Target, an archaeal MPN domain-containing protein: MQQISRIDRETLGFILGASRSSHPREFAGVLRAAGDVVKEVLILPGTLSSDESAVLRLHMLPIDPSACGTVHSHPSTSASPSGEDLAMFAKFGYIHIIAASPYDERSWKAYNHRGEEVILEVVG

Starting design, a 73-residue minibinder: QLNFSALANPGGKGDMVEAVERVHAEYKKRYPNSKKADKVYERQLKKAEKKGPEPITSKEMMAILADFEKEVQ

Computed backbone of the complex, before any changes:
Amino acid sequence: MQQISRIDRETLGFILGASRSSHPREFAGVLRAAGDVVKEVLILPGTLSSDESAVLRLHMLPIDPSACGTVHSHPSTSASPSGEDLAMFAKFGYIHIIAASPYDERSWKAYNHRGEEVILEVVG
Amino acid sequence: QLNFSALANPGGKGDMVEAVERVHAEYKKRYPNSKKADKVYERQLKKAEKKGPEPITSKEMMAILADFEKEVQ
Repeated sequence: MQQISRIDRETLGFILGASRSSHPREFAGVLRAAGDVVKEVLILPGTLSSDESAVLRLHMLPIDPSACGTVHSHPSTSASPSGEDLAMFAKFGYIHIIAASPYDERSWKAYNHRGEEVILEVVG
Repeated sequence: QLNFSALANPGGKGDMVEAVERVHAEYKKRYPNSKKADKVYERQLKKAEKKGPEPITSKEMMAILADFEKEVQ
């Protein structure tokens, strides 16, 4: 089992940019890994328009063995998970990223499936 | 910086064809008579049709945006 410890700089840049463009609506996606590095985001269909939980939409995705977790953005300045976020983290994947306004290099955090903060090294 | 406003479509299909169509529409708003935007659109649409209906990835989206930014600005 591969632990996720790093994120690709270009992938992080995409997350932050997509979150900015979606503001004030939430951006959501599925994280894909290569080895221990988050390398890609699968963009969830229809999530840019809804207040519904990202968890409900995750069950509609094809099976993807490279999927390692989730990402979504908050329109607020807080990258802290809500109760609904914590419930989703417990059900799907191993690593979860929340990006918050203003969506810069200091405005995101990563969490494990228990909702505990983990540090991802940015590479690339 | 790349402009991700094409991702703001509520209720979209989320496939590469839709992404190409939305990015093209955004560039045509700013440059209504751009033949370069139309050429990029046709090239990217062929790629999107070959990929099929799967959800678009961040790498694919960034490649579409970069192609338009390079050619149209």

The site joined a target helix, bearing F14, G17, A18 and S21, to a strand running from E40 to I43. Binder F4 and L7 lay against the helix, and binder A8 reached target R25 in a nearby loop. Binder residues 55 to 59 followed the strand, while M61 and M62 of the binder's fourth helix covered target F14. All structures and effects on binding described here were computed, not measured.

## Trial 1: K59→R

Binder K59, in the fourth helix, rested against target E40. Arginine left the design about as likely to bind, by the model, and the starting design remained the template, the best so far. R59 kept the E40 contact, while target L42 exchanged binder P55 for T57 as its partner. Either long, positively charged side chain apparently suited this acidic neighbour.

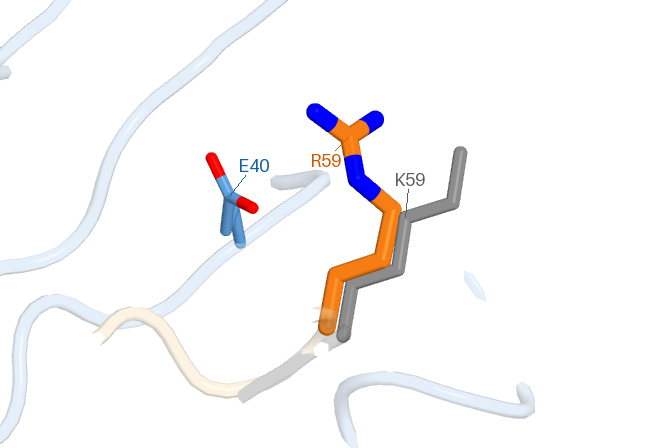
K59→R beside target E40, with the old side chain gray, the new one orange and target residues blue. Each close-up shows one of several predicted models, with close polar atoms joined by dashes; some don't hold up in repeat predictions, and the text doesn't count them.

## Trial 2: S58→Q

Binder S58 sat against target F14 and V41, hydrogen-bonding to the V41 backbone through both its own backbone and its hydroxyl. With glutamine, the model found binding far less likely. No reliable pose emerged. Serine holds its hydroxyl close to the main chain, a geometry that the longer amide probably could not reproduce.

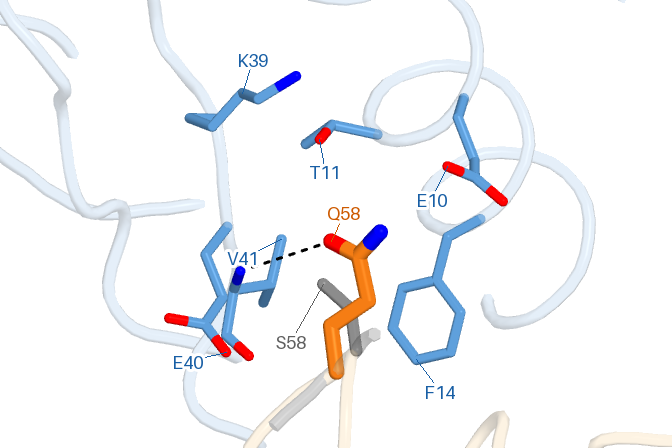
S58→Q among target E10, T11, F14, K39, E40 and V41.

## Trial 3: G11→H/M62→H

Binder G11, in a loop, grazed target S49, while binder M62 leaned on target E10 and F14. The pair of histidines made predicted binding far less likely, and the binder could not be placed with confidence. A polar ring may have been a poor replacement for flexible methionine against F14, but neither substitution was tested alone.

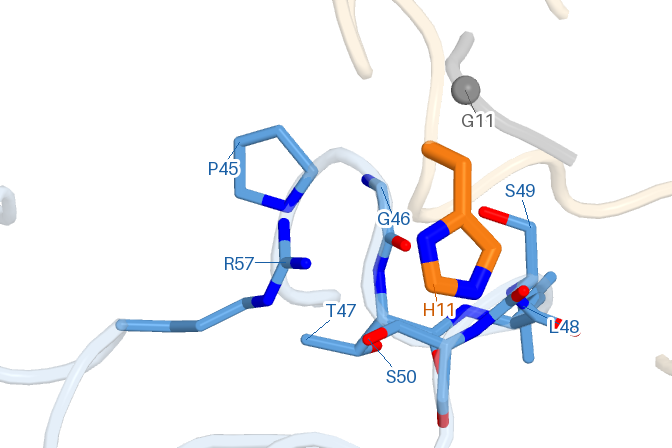
G11→H laid onto the earlier pose, near target P45 to S50 and R57.

## Trial 4: A8→G/T57→I

The backbone of binder A8 hydrogen-bonded to target R25, and binder T57 both touched and hydrogen-bonded to target E40. By the model, this variant was far less likely to bind. Its pose was uncertain. Isoleucine lacks a hydroxyl to offer E40 and glycine tends to loosen helices, so both substitutions could have contributed.

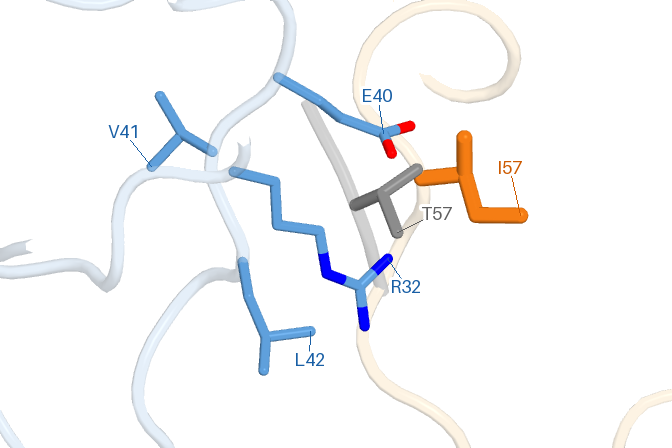
T57→I laid onto the earlier pose, with target R32, E40, V41 and L42.

## Trial 5: Q44→W

Binder Q44, in the third helix, had no lasting contact with the target. Tryptophan made no appreciable difference to the modelled likelihood of binding and was not retained. It too stayed out of the interface, presumably leaving its large ring no target surface to cover.

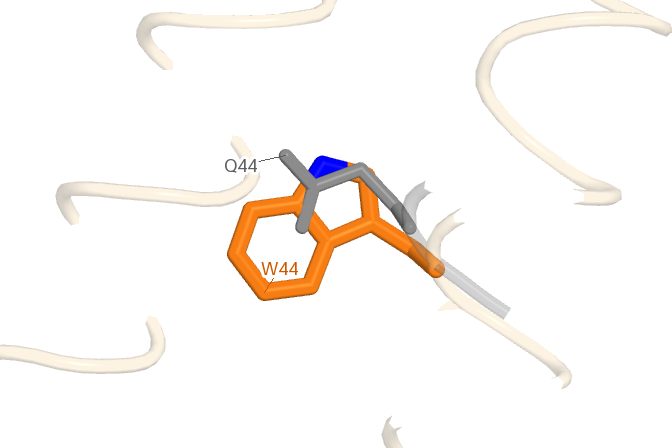
Q44→W, with no target residue close enough to be drawn.

## Trial 6: P55→I

Binder P55 lay on target L42, in the loop before the fourth helix. The isoleucine variant was predicted to be about as likely to bind, so the template stood. I55 only brushed target L42, I43 and L61, suggesting that its added hydrophobic bulk found no close fit.

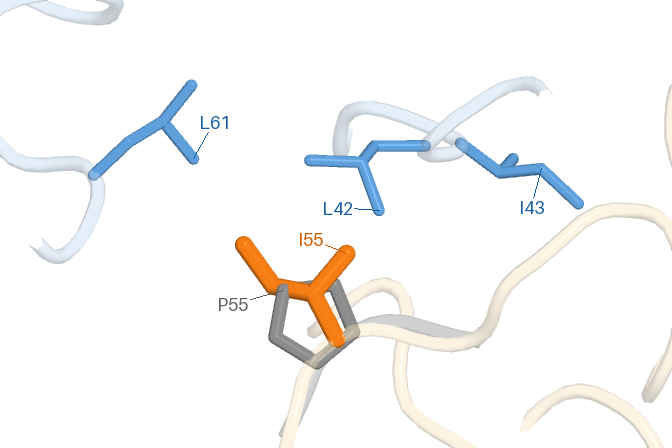
P55→I near target L42, I43 and L61.

## Trial 7: S5→N/P10→M

Binder S5, in the first helix, made glancing contact with target S21, as did the binder's loop residue P10 with target R25. Together the substitutions made binding more likely, by the model, and both entered the template. N5 still only grazed S21, M10 had no steady partner, and binder F4 lost its backbone hydrogen bond to S21. These contacts did not explain the gain.

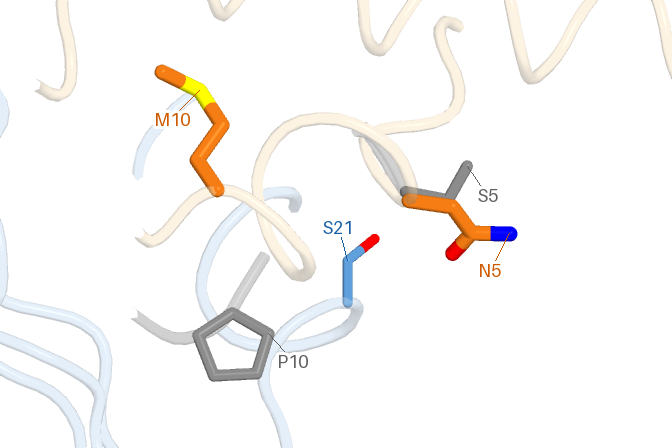
S5→N/P10→M with target S21, the old binder laid onto the new pose.

## Trial 8: S58→F

Binder S58 was tucked between target F14 and V41, bonded to the latter's backbone. Phenylalanine left the design far less likely to bind in the model, with no dependable pose. As with glutamine, the likely cause was a larger side chain in a tight space, compounded by loss of the hydroxyl.

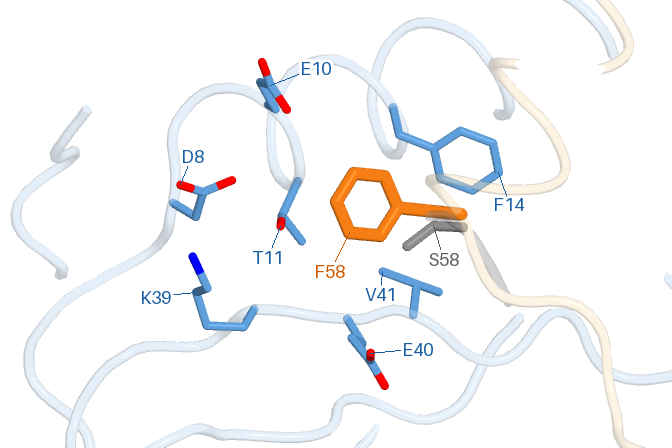
S58→F among target D8, E10, T11, F14, K39, E40 and V41.

## Trial 9: A8→S

In the template, binder A8 touched target S21 and made its backbone hydrogen bond to target R25. The predicted chance of binding was essentially unchanged with serine, and alanine stayed. S8 only skimmed target S21, S22 and R25, while binder M61 gained contact with target I43, which may have offset the looser fit.

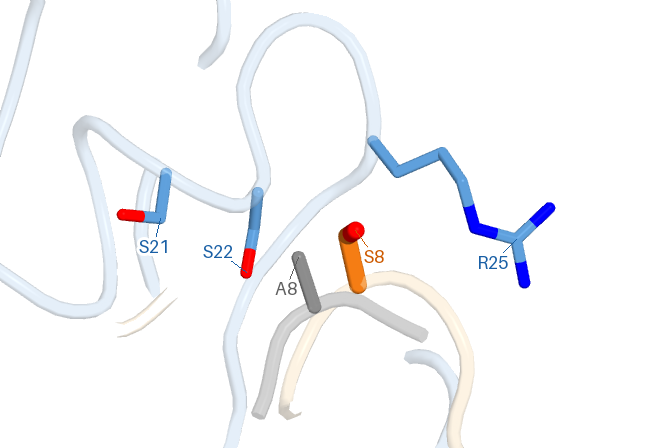
A8→S beside target S21, S22 and R25.

## Trial 10: P55→L

Binder P55 still rested on target L42. With leucine the design became far more likely to bind, by the model, and the substitution was carried forward. L55 kept L42 and also reached target P45. Since isoleucine had brought no gain in an earlier template, shape probably mattered: leucine branches farther from the backbone and may have spanned the two nonpolar residues more easily.

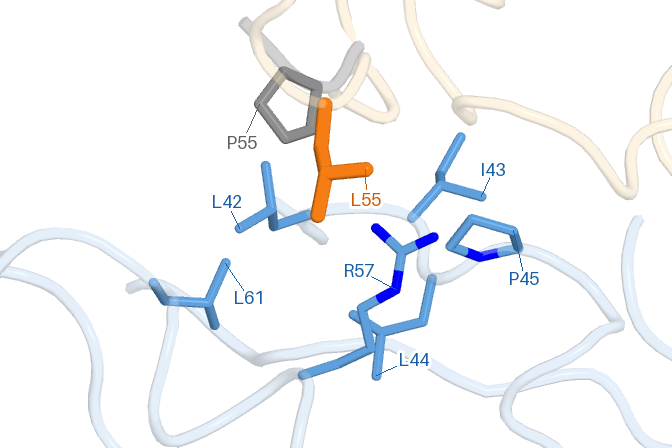
P55→L with target L42, I43, L44, P45, R57 and L61.

## Trial 11: F4→T/K13→F

Binder F4 covered target F14, G17 and A18, whereas the binder's loop residue K13 had no steady partner. Modelled binding became far less likely. The pose shifted, and although F13 found target I43, T4 held no lasting contact. Binder L7 lost target A18 and I43, and binder A8 lost its bond to target R25. Removing the ring at position 4 plausibly unseated this region, though the new ring could also have drawn it away.

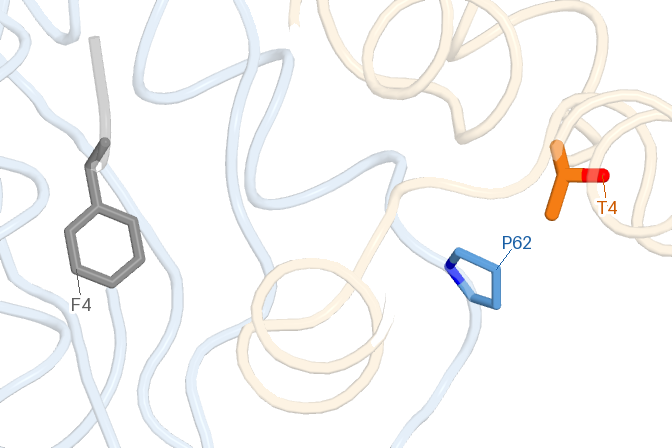
F4→T with target P62, the old binder laid onto the new pose.

## Trial 12: I56→V

The binder's loop residue I56 met target I43 through side-chain packing and a hydrogen bond between their backbones. Valine was neither more nor less likely to support binding, by the model, and the template kept isoleucine. V56 preserved both interactions, so the extra carbon appeared dispensable.

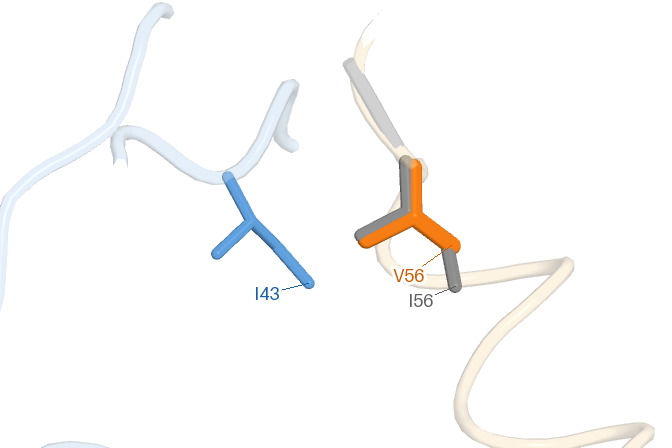
I56→V against target I43.

## Trial 13: L7→V

From the first helix, binder L7 contacted target F14, A18 and I43. The model judged the valine variant more likely to bind, and it became the template. V7 retained F14 and A18 but exchanged I43 for target F27, while binder A8 settled against target S21 and S22. The shorter hydrophobic side chain may have let the two helices fit more closely.

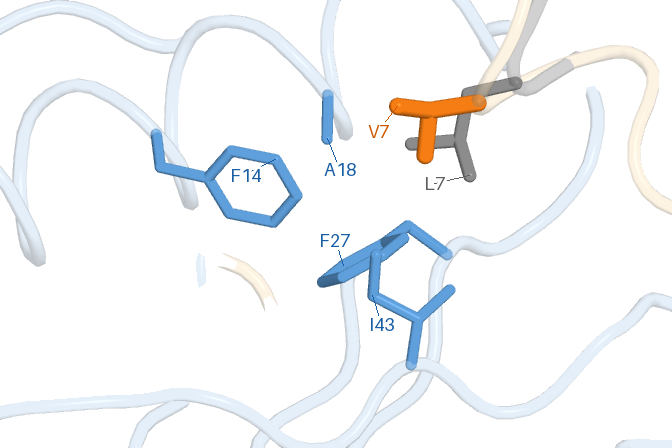
L7→V among target F14, A18, F27 and I43.

## Trial 14: R22→A

Binder R22, in the second helix, made no persistent target contact. Predicted binding was about as likely with alanine, which was not adopted. A22 also lay outside the interface. Elsewhere, binder N5 gained a hydrogen bond to target S21, while binder A8, M10 and M61 lost contacts with target S21, G46 and I43, respectively, apparently at little net cost.

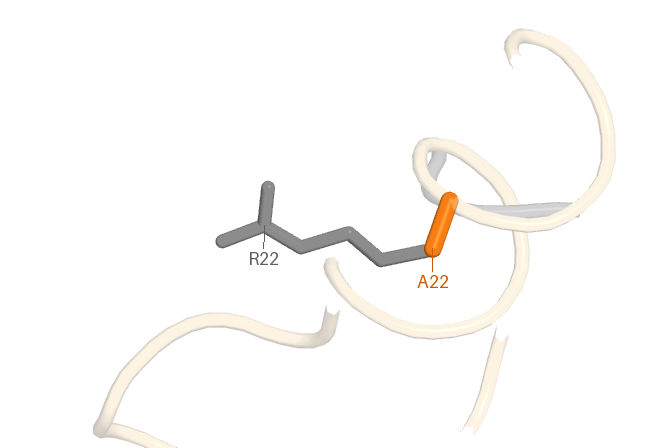
R22→A, with no target residue near enough to be drawn.

## Trial 15: I56→S

Binder I56 lay against target I43 and paired with its backbone. Serine made the design far less likely to bind, according to the model. The backbone bond survived, but the packing vanished and the pose moved. Binder V7 lost target F27, and binder A8 and M10 lost their hydrogen bonds to target R25 and G46. Given the tolerance for valine, a nonpolar side chain here probably helped to orient the whole binder.

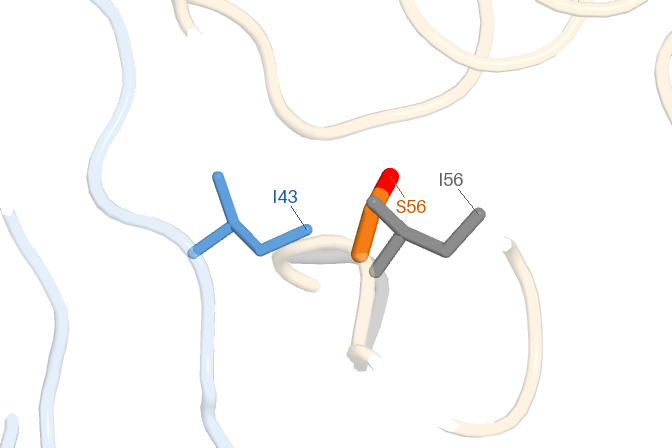
I56→S beside target I43.

## Trial 16: G11→E/K47→I/I56→V

Binder G11 lightly touched target P45, G46 and T47; binder K47, in the third helix, had no steady contact; and binder I56 held target I43. The combination was more likely to bind, by the model, and all three substitutions joined the template. E11 formed a salt bridge with target R25, I47 stayed out of contact, and V56 kept both interactions with I43. Binder L55 lost its packing against target L42 and P45. With valine neutral in an earlier template, the new charge pair was the likeliest source of the gain, although it was never isolated.

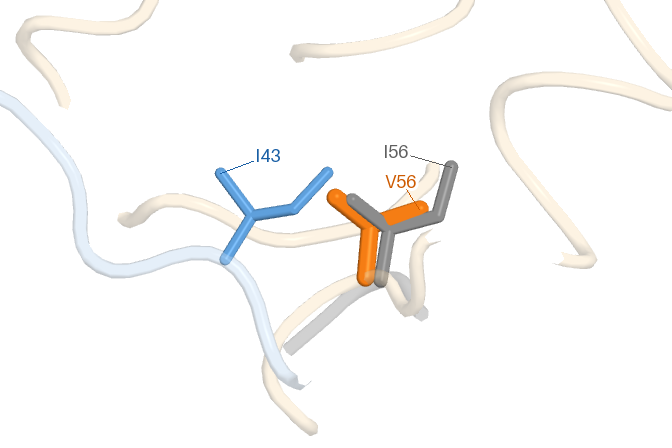
I56→V next to target I43.

## Trial 17: A8→G

Binder A8 now nestled against target S21 and S22, its backbone bonded to target R25. The model made binding less likely with glycine, and the template was kept. G8 had only faint contact with those residues, and binder F4 lost target A18. Alanine's methyl group probably supplied packing and steadied the first helix; serine, tolerated earlier, at least retained a side-chain carbon.

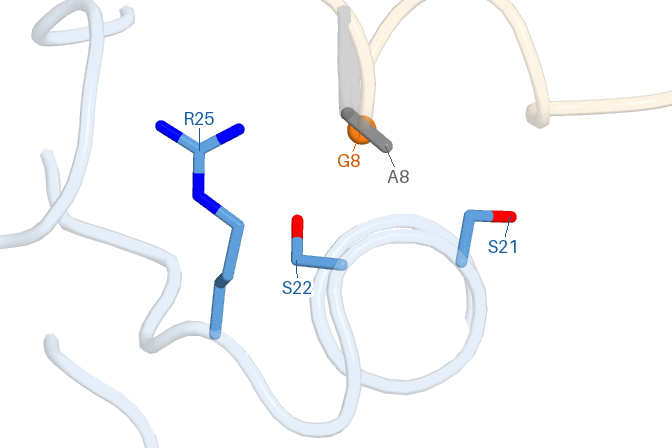
A8→G near target S21, S22 and R25.

## Trial 18: N3→T/F4→M/K59→Q

Binder N3 grazed target S21, and binder K59 leaned on target E40. Binder F4 spanned target F14, G17 and A18, with a backbone hydrogen bond to S21. This variant was less likely to bind, by the model, and was set aside. T3 had no steady contact, and M4 kept F14 and G17 but lost A18 and the S21 bond. Q59 retained E40 and added a hydrogen bond to the backbone of target K39. Methionine may have covered the helix less fully than a flat ring, but the three effects could not be separated.

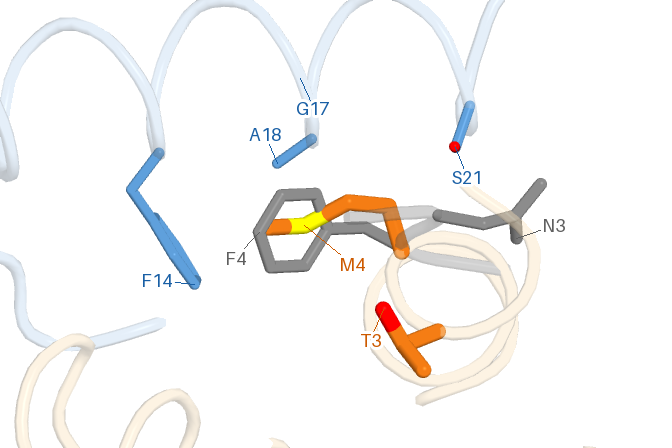
N3→T/F4→M with target F14, G17, A18 and S21.

## The final design

The best design came from trial 16 and was, by the model, far more likely to bind than the start. It carried S5→N/L7→V/P10→M/G11→E/K47→I/P55→L/I56→V, and its interface was predicted with confidence.

Final sequence: QLNFNAVANMEGKGDMVEAVERVHAEYKKRYPNSKKADKVYERQLKIAEKKGPELVTSKEMMAILADFEKEVQ

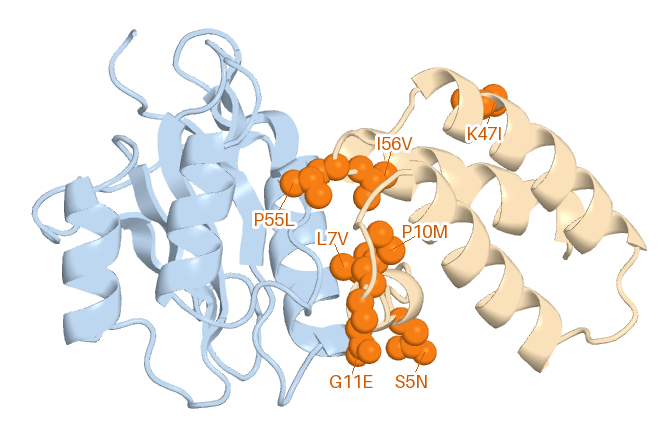
The final complex, with the target pale blue, the binder pale orange and side chains that differ from the start as orange spheres.

On the target helix, the predictions favored a hydrophobic cover for F14, built from binder F4, V7, M61 and M62. The preferred arrangement had an aromatic ring at position 4 over target G17 and A18, a compact valine at 7 reaching target F27, and alanine at 8 against target S21 and S22. In the following binder loop, an acidic residue at 11 paired with target R25, and M10 lay on target P45 while bonding to the G46 backbone, though both arrived alongside other substitutions.

Along the target strand, the predictions favored backbone hydrogen bonds supported by well-fitted side chains: valine or isoleucine at binder position 56 against target I43, and serine at 58 against target V41. Target E40 was met by binder T57 and by lysine or arginine at 59. Leucine at 55 brought a large predicted gain, although its contacts did not persist.

The clearest things to avoid, by the model, were bulk at binder position 58, serine at 56 and glycine at 8. Replacing binder F4, T57 or M62 was also suspect, but was tried only in combinations. Single substitutions away from the interface made little predicted difference.